Target, an Imm8 family immunity protein from Bacillales: MVELKALTIINEEWGEGEDDFIVFLQIDIGEITIDAPSDLFTINVVSPRRLSKILKESEIEIGHGYFIMNDFNFSIIERKILRIIEISQNKSYEKSICILSKYFRNTNE

Starting binder, a nanobody: QVQLVESVGGLVQPGDSLRLSCAASGPYRIILVTAWFRQVPGKEREFVSHIRLNGSIYYADSVEGRFTISRDSAKRTVYLQMNTLAPEDTAAYYCAASLTIYPPWYRPENYDSWGQGTLVTVSS

Modelled complex:
Amino acid sequence: MVELKALTIINEEWGEGEDDFIVFLQIDIGEITIDAPSDLFTINVVSPRRLSKILKESEIEIGHGYFIMNDFNFSIIERKILRIIEISQNKSYEKSICILSKYFRNTNE
Amino acid sequence: QVQLVESVGGLVQPGDSLRLSCAASGPYRIILVTAWFRQVPGKEREFVSHIRLNGSIYYADSVEGRFTISRDSAKRTVYLQMNTLAPEDTAAYYCAASLTIYPPWYRPENYDSWGQGTLVTVSS
Repeated sequence: MVELKALTIINEEWGEGEDDFIVFLQIDIGEITIDAPSDLFTINVVSPRRLSKILKESEIEIGHGYFIMNDFNFSIIERKILRIIEISQNKSYEKSICILSKYFRNTNE
Repeated sequence: QVQLVESVGGLVQPGDSLRLSCAASGPYRIILVTAWFRQVPGKEREFVSHIRLNGSIYYADSVEGRFTISRDSAKRTVYLQMNTLAPEDTAAYYCAASLTIYPPWYRPENYDSWGQGTLVTVSS
């Protein structure tokens, strides 16, 4: 079983208004009851306005590694992360990490 | 780095009230946790209270019911309203901030930035 060990804001960028943001988060996930190093994941929380600016440069995004939301709300982000961890549970730690990698960007890859 | 500045503390009588403020500055708009700690010389820093960005509040047992933490997001300022002060509340008060949520939030090492501290003295 895995759990959230820490959630960190690594970087944030804002435009002129509250609707233009990208916030880069690190998600530390590890085994319950084991004091061992966490596996590190990341996610970019992006507003539609900021995503449009990104797409003007990149033309296409795969979409992996993004949360897209209209208004920045940390409570919503935290709940979504916890829900993803919940649905990613497996009796095998390695399988749980593999499933999590479908949702979050794994820093070891 | 988040820079934190506490308001001036003071000398008060037992039973008095005092409000401390902690103003944040720097390039970061988002602080996940702001906390108050206090320290008596020769002792470890003691947790007082915290407020999370989502609004969750927690108090140490020794101050619950007497102290109130609050936040003014527009001013990027967190307040500690201290009521019914007693001599045992005499300490240097520090605000602390974190860009990380750790499960064991009571510990000073889980905070990234610290204010300079402000002295509160409650006369005996």

The site spans target strand residues including Ala6 to Ile10, Glu12, Trp14 and Val23, loop residue Phe72, and helical Phe74 and Glu78. All three binder loops, CDR1 to CDR3, reach it. Numbering is sequential along each chain, not by an antibody scheme. All structures and binding outcomes here are computed, not measured. Each trial makes replacements in the binder and is compared with the current lead, initially the starting design.

Trial 1. CDR2 Asn54 grazes target Ser75 and Glu78. Should we expect p.Asn54Ser to change binding?

Prediction: No, binding stays about the same. Serine, also small and polar, brushes the same residues. The lead keeps Asn54.

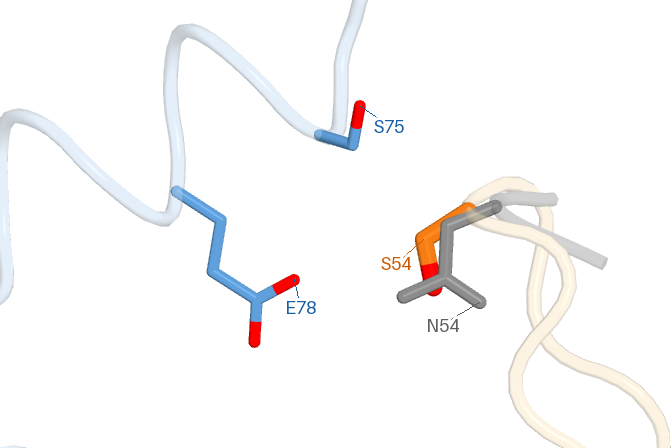
p.Asn54Ser beside target Ser75 and Glu78, with the old side chain gray, the new one orange and target residues blue. Throughout, dashed lines are the polar contacts of just the one model drawn; a bond that most other predictions lack is treated as absent in the text.

Trial 2. CDR1 Tyr28 rests on target Glu12. In CDR3, Ile101 pairs backbones with target Leu7 and touches Phe74, while Tyr102 meets target Ala6. With p.Tyr28Arg, p.Ile101Leu and p.Tyr102Arg, does the binder hold on differently?

Prediction: Yes, it holds on better, and this becomes the current lead. Arg28 hydrogen-bonds to the target's Ile10 backbone, while Leu101 and Arg102 preserve their predecessors' contacts. Added positive charge may suit this acidic site, but no single replacement can be credited.

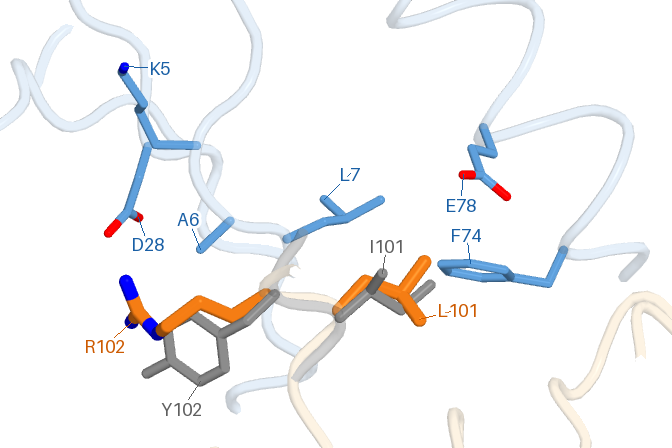
p.Ile101Leu and p.Tyr102Arg near target Ala6, Leu7, Asp28 and Phe74.

Trial 3. CDR3 Leu99 shares a backbone hydrogen bond with target Ile9. Would one anticipate weaker binding with p.Leu99Thr?

Prediction: Yes, far weaker, and the lead stands. The variant has no reliable bound arrangement. Threonine can make the same backbone bond, so the contacts do not explain this.

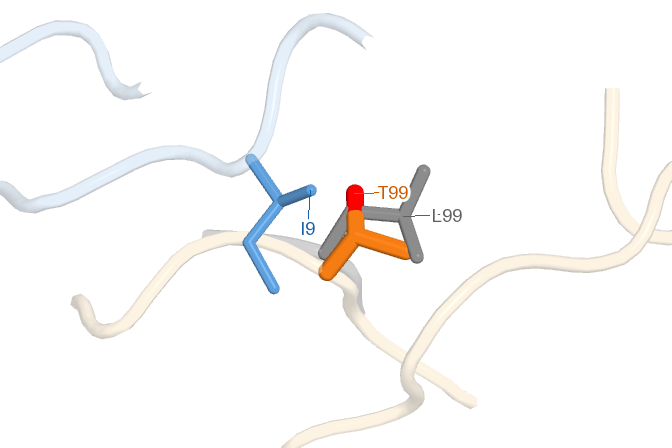
p.Leu99Thr beside target Ile9.

Trial 4. Binder Arg28 hydrogen-bonds to the target's Ile10 backbone. Should p.Arg28Met leave binding intact or change it?

Prediction: Change it, much for the worse, so Arg28 stays. Methionine only skims target Glu12. Neighboring binder Arg29 gains packing and a salt bridge with Glu12, but loses its backbone bond there, its Trp14 contact and its Glu18 salt bridge. Arg28's hydrogen-bond donors, which methionine lacks, probably help position CDR1.

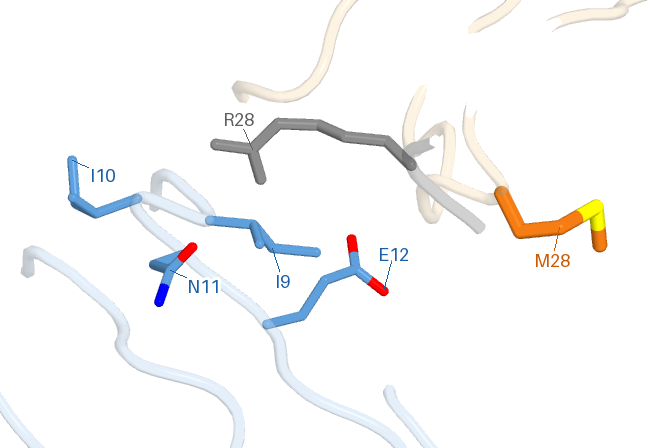
p.Arg28Met beside target Ile9 to Glu12.

Trial 5. Binder Arg29 and Ile30 both make backbone hydrogen bonds to target Glu12. Arg29 also reaches Trp14 and Glu18, Ile30 nestles against Ile9, Glu12, Val23 and Phe72, and binder Leu32 touches Ile9 and Phe74. Do p.Arg29Tyr, p.Ile30Thr and p.Leu32Ile alter the hold?

Prediction: Yes, it weakens greatly, and none is kept. No dependable complex emerges. Removing a charge and putting a hydroxyl against a hydrophobic patch could both contribute.

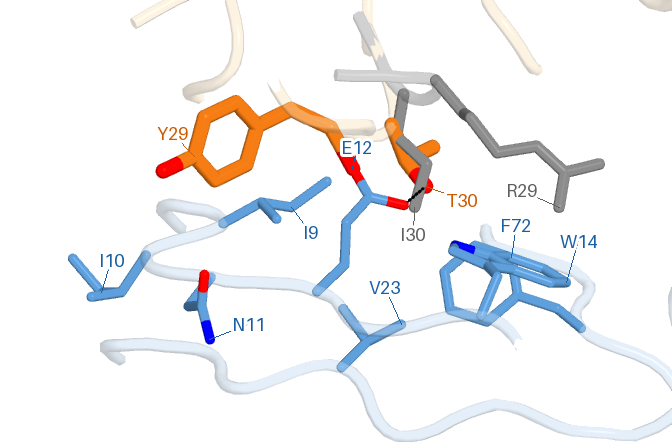
p.Ile30Thr and p.Arg29Tyr near target Ile9, Glu12, Trp14, Val23 and Phe72.

Trial 6. CDR1 Val33 has no lasting contact with the target. Would the p.Val33Ile variant be expected to bind less well?

Prediction: No, it binds better and becomes the current lead. Ile33 also stays clear of the target. Its extra carbon may support the loop from within, though the contacts cannot show this.

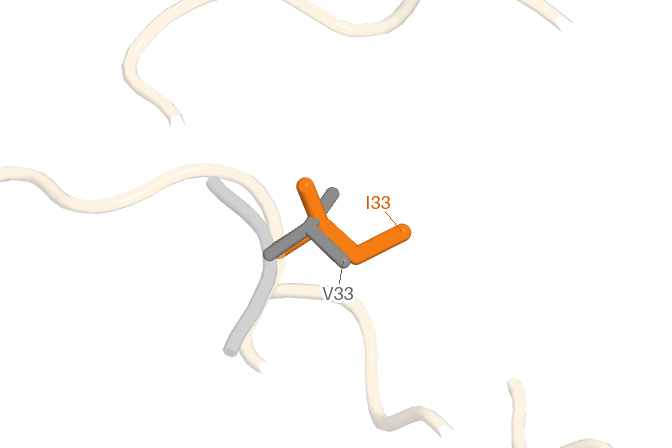
p.Val33Ile, with no target residue close enough to draw.

Trial 7. CDR3 Trp105 makes no consistent target contact. Should we expect p.Trp105Tyr to change binding?

Prediction: Yes, much for the worse, so the lead is unchanged. The binder's placement becomes uncertain. No direct contact accounts for this, although the smaller ring might affect CDR3's shape in this lead.

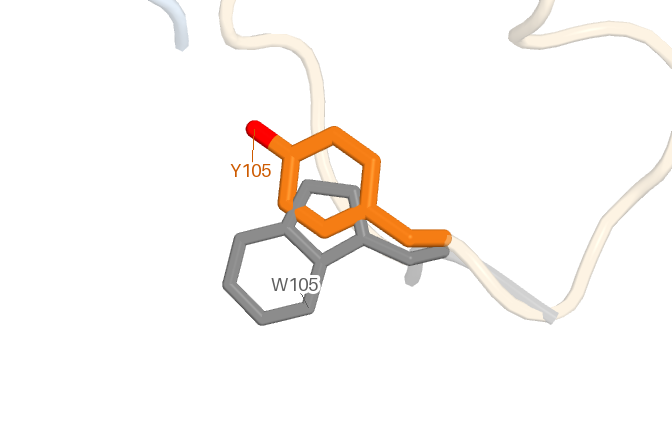
p.Trp105Tyr overlaid on the lead's pose, with no target residue nearby.

Trial 8. CDR2 Ile57 and Tyr58 do not engage the target, and binder Leu99 pairs backbones with target Ile9. With p.Ile57Thr, p.Tyr58Asn and p.Leu99Thr, does the grip differ?

Prediction: Yes, it loosens, and the set is dropped. Thr57 and Asn58 make no steady contact, and Thr99 retains the backbone bond. Binder Arg28, however, loses its hydrogen bonds to the target's Ile9 and Ile10 backbone and its packing on Glu12, which may explain the decline.

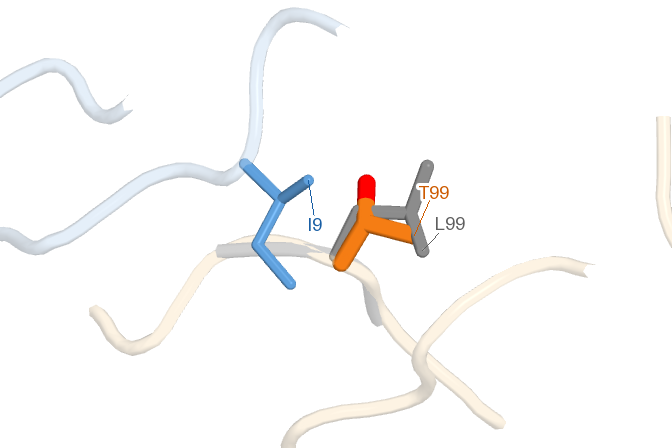
p.Leu99Thr next to target Ile9.

Trial 9. Binder Tyr58 has no regular target partner. Would one anticipate weaker binding from p.Tyr58Asn alone?

Prediction: No, binding is comparable, and the lead stays. Asn58 finds no partner either, suggesting that the ring is dispensable here.

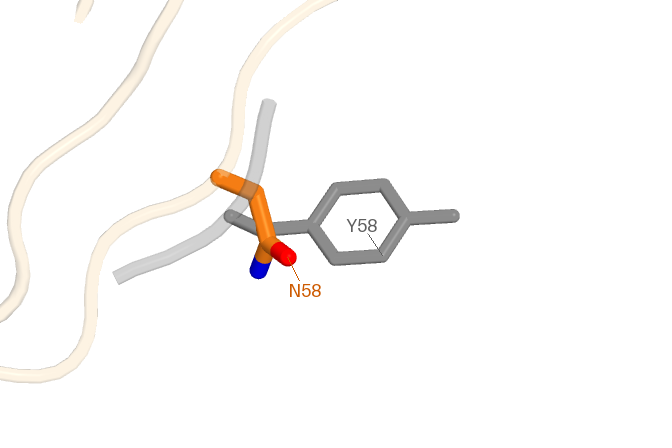
p.Tyr58Asn, with no target residue in range.

Trial 10. Binder Leu99 bonds through its backbone to target Ile9. Should p.Leu99Thr alone change binding now that the lead carries Ile33?

Prediction: No, it leaves binding about intact, and is not adopted. The backbone bond survives, although binder Arg28 stops leaning on target Glu12. The contrast with trial 3 suggests that tolerance for threonine depends on the surrounding sequence.

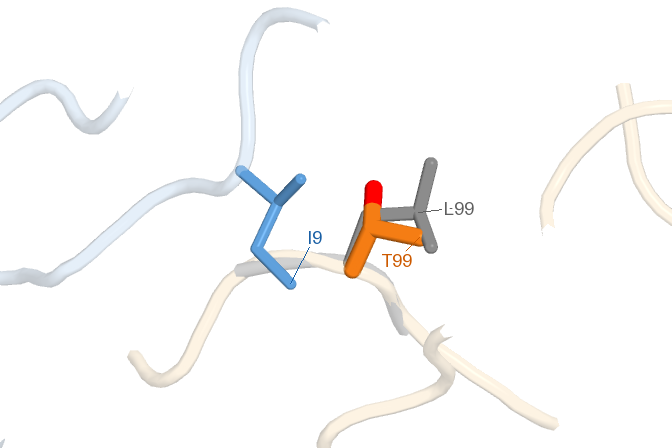
p.Leu99Thr alongside target Ile9.

Trial 11. Binder Arg28 bonds to the backbone of target Ile9 and Ile10 and lies against Glu12. CDR2 Arg52 forms a salt bridge with target Glu78, while CDR3 Asp112 has no steady partner. Do p.Arg28Leu, p.Arg52Thr and p.Asp112Glu alter the hold?

Prediction: Yes, it weakens, and the lead remains. Leu28 keeps only the Glu12 packing, and neither Thr52 nor Glu112 engages the target. Losing both arginines' polar contacts is the likely cost, though their shares cannot be separated.

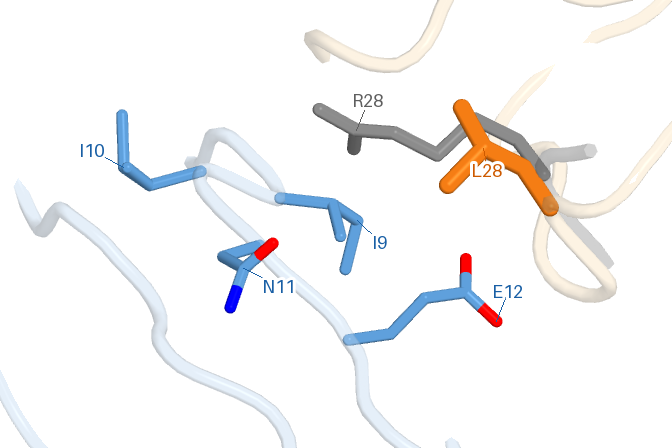
p.Arg28Leu beside target Ile9 to Glu12.

Trial 12. Binder Tyr58 and Trp105 lack stable target contacts, and Leu99 pairs backbones with target Ile9. Would p.Tyr58Asn, p.Leu99Thr and p.Trp105Tyr together be expected to bind less well?

Prediction: No, binding improves, making this the current lead. Thr99 keeps the backbone bond, Asn58 and Tyr105 stay off the target, and binder Asn54 loses a hydrogen bond to target Glu78. The contacts do not explain the gain. None of these replacements helps alone, so their effects appear interdependent.

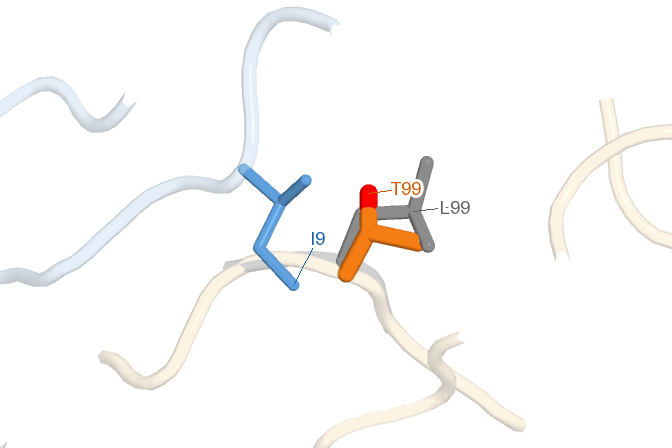
p.Leu99Thr with target Ile9.

Trial 13. Binder Leu101 pairs backbones with target Leu7 and presses against Phe74. Should we expect p.Leu101Val to change binding?

Prediction: Yes, much for the worse, so Leu101 stays. The variant has no trustworthy binding position. Isoleucine and leucine both reach Phe74, and valine, one carbon smaller, may fall short.

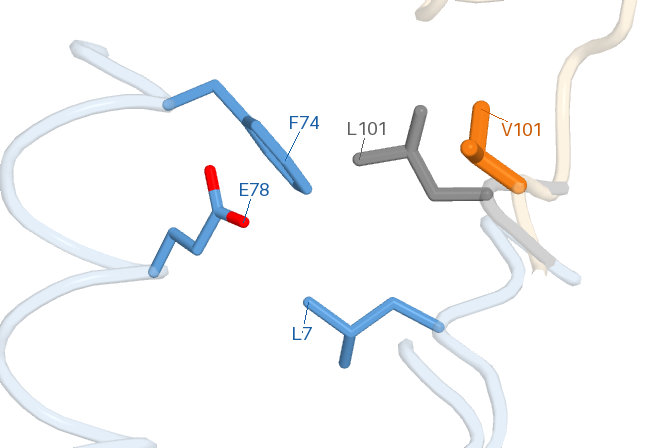
p.Leu101Val overlaid on the lead's pose, near target Leu7, Phe74 and Glu78.

Trial 14. Binder Arg28 contacts target Ile9, Ile10 and Glu12, Thr99 bonds to Ile9, and Leu101 meets Leu7 and Phe74. With p.Arg28Met, p.Thr99Tyr and p.Leu101Val, does the binder hold differently?

Prediction: Yes, far more weakly, and the lead stands. No convincing complex forms. Met28 and Val101 each score poorly alone in the modeled comparisons, so little can be inferred about Tyr99.

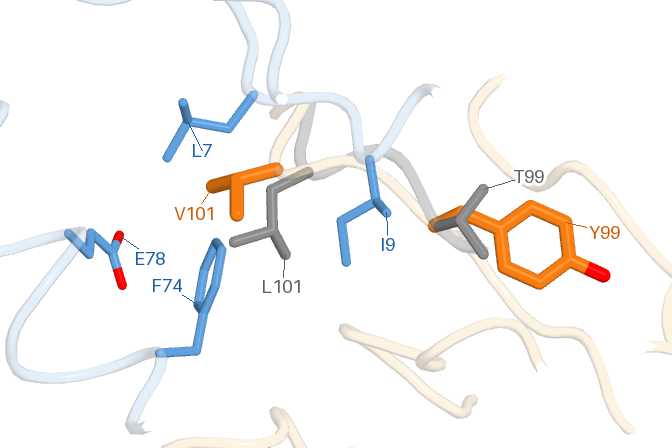
p.Leu101Val and p.Thr99Tyr overlaid on the lead's pose, near target Leu7, Ile9 and Phe74.

Trial 15. Binder Ile30 sits among target Ile9, Glu12, Trp14, Val23 and Phe72. Leu101 meets target Leu7 and Phe74, and Arg102 touches Ala6 and now forms a salt bridge with target Asp28. Would one anticipate weaker binding with p.Ile30Asn, p.Leu101Met and p.Arg102Thr?

Prediction: Yes, far weaker, and none is kept. The docking becomes unreliable. A polar amide in the hydrophobic patch and the missing charge at 102 are plausible causes, while methionine's own effect is unknown.

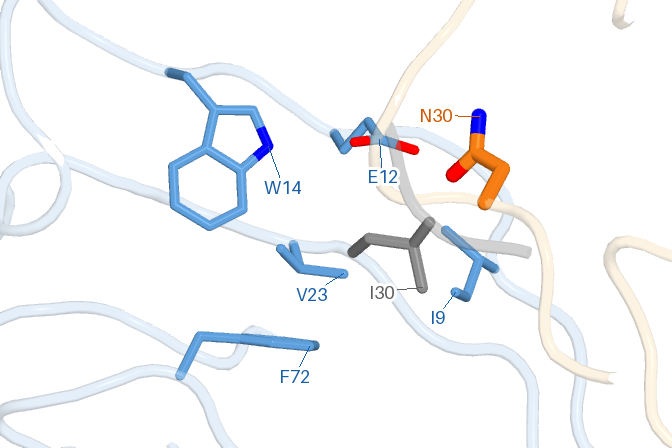
p.Ile30Asn overlaid on the lead's pose, among target Ile9, Glu12, Trp14, Val23 and Phe72.

Trial 16. Binder Arg29 engages target Glu12, Trp14 and Glu18, Leu32 rests on Ile9 and Phe74, and Thr99 pairs backbones with Ile9. Should p.Arg29Phe, p.Leu32Trp and p.Thr99Lys leave binding intact or change it?

Prediction: Change it, greatly for the worse, so the lead stays. The binder finds no clear seat. Phenylalanine cannot form the Glu18 salt bridge, and tryptophan or lysine may crowd the area around Ile9.

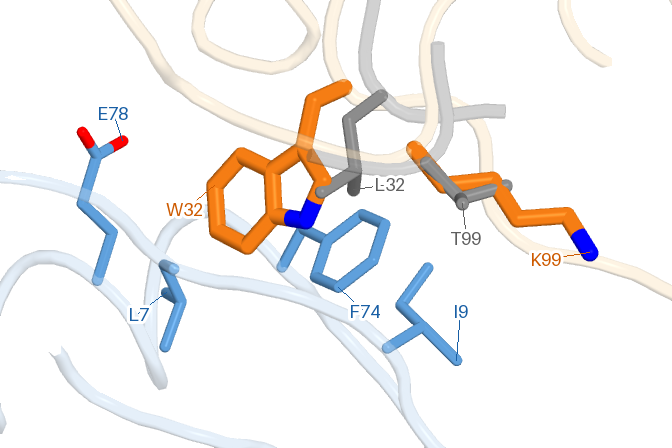
p.Leu32Trp and p.Thr99Lys near target Leu7, Ile9, Phe74 and Glu78.

Trial 17. Binder Ile30 covers the patch around target Val23 and Phe72, Arg52 pairs with Glu78, and Leu101 contacts Leu7 and Phe74. Do p.Ile30Gln, p.Arg52Met and p.Leu101Val alter the hold?

Prediction: Yes, it weakens sharply, and the set is dropped. No credible bound arrangement results. Val101 alone could account for this, though a polar residue at 30 and an uncharged one at 52 may add to it.

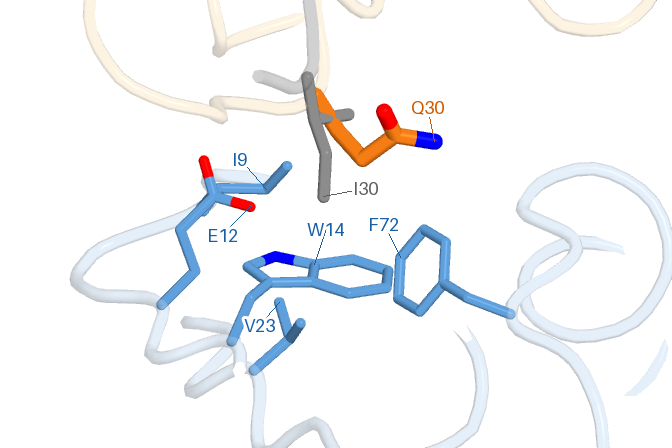
p.Ile30Gln among target Ile9, Glu12, Trp14, Val23 and Phe72.

The best design overall comes from trial 12 and carries p.Tyr28Arg, p.Val33Ile, p.Tyr58Asn, p.Leu99Thr, p.Ile101Leu, p.Tyr102Arg and p.Trp105Tyr. It has a confidently modeled interface and is predicted to bind far better than the starting design.

Final binder: QVQLVESVGGLVQPGDSLRLSCAASGPRRIILITAWFRQVPGKEREFVSHIRLNGSINYADSVEGRFTISRDSAKRTVYLQMNTLAPEDTAAYYCAASTTLRPPYYRPENYDSWGQGTLVTVSS

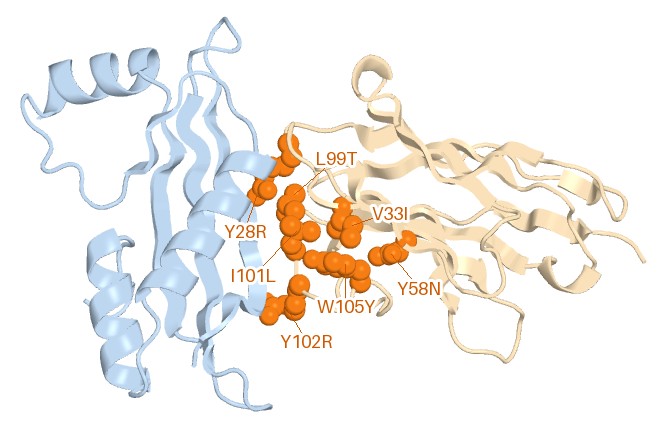
The whole final complex, with the target pale blue, the binder pale orange and side chains that differ from the start as orange spheres.

For this target, the predictions favor a binder that follows the exposed strand backbone, with binder positions 99 and 101 bonding to target Ile9 and Leu7, Thr100 to Thr8, and positions 29 and 30 to Glu12. Hydrophobic side chains fill in beside these bonds: binder Ile30 covers the patch around target Val23 and Phe72, while Leu32, Leu53 and Leu101 gather on Phe74. Arginines supply the polar anchors, with binder Arg28 bonding to the backbone of target Ile9 and Ile10, and Arg29, Arg52 and Arg102 pairing with target Glu18, Glu78 and Asp28, respectively.

The predictions argue most directly against methionine at binder position 28 and valine at 101. Polar residues at 30 and loss of the other arginines also look unfavorable, though these appear only in combinations. Away from the contact surface, they favor Ile33, and they favor Asn58 and Tyr105 only as a set with Thr99, so each replacement needs judging within the sequence that carries it.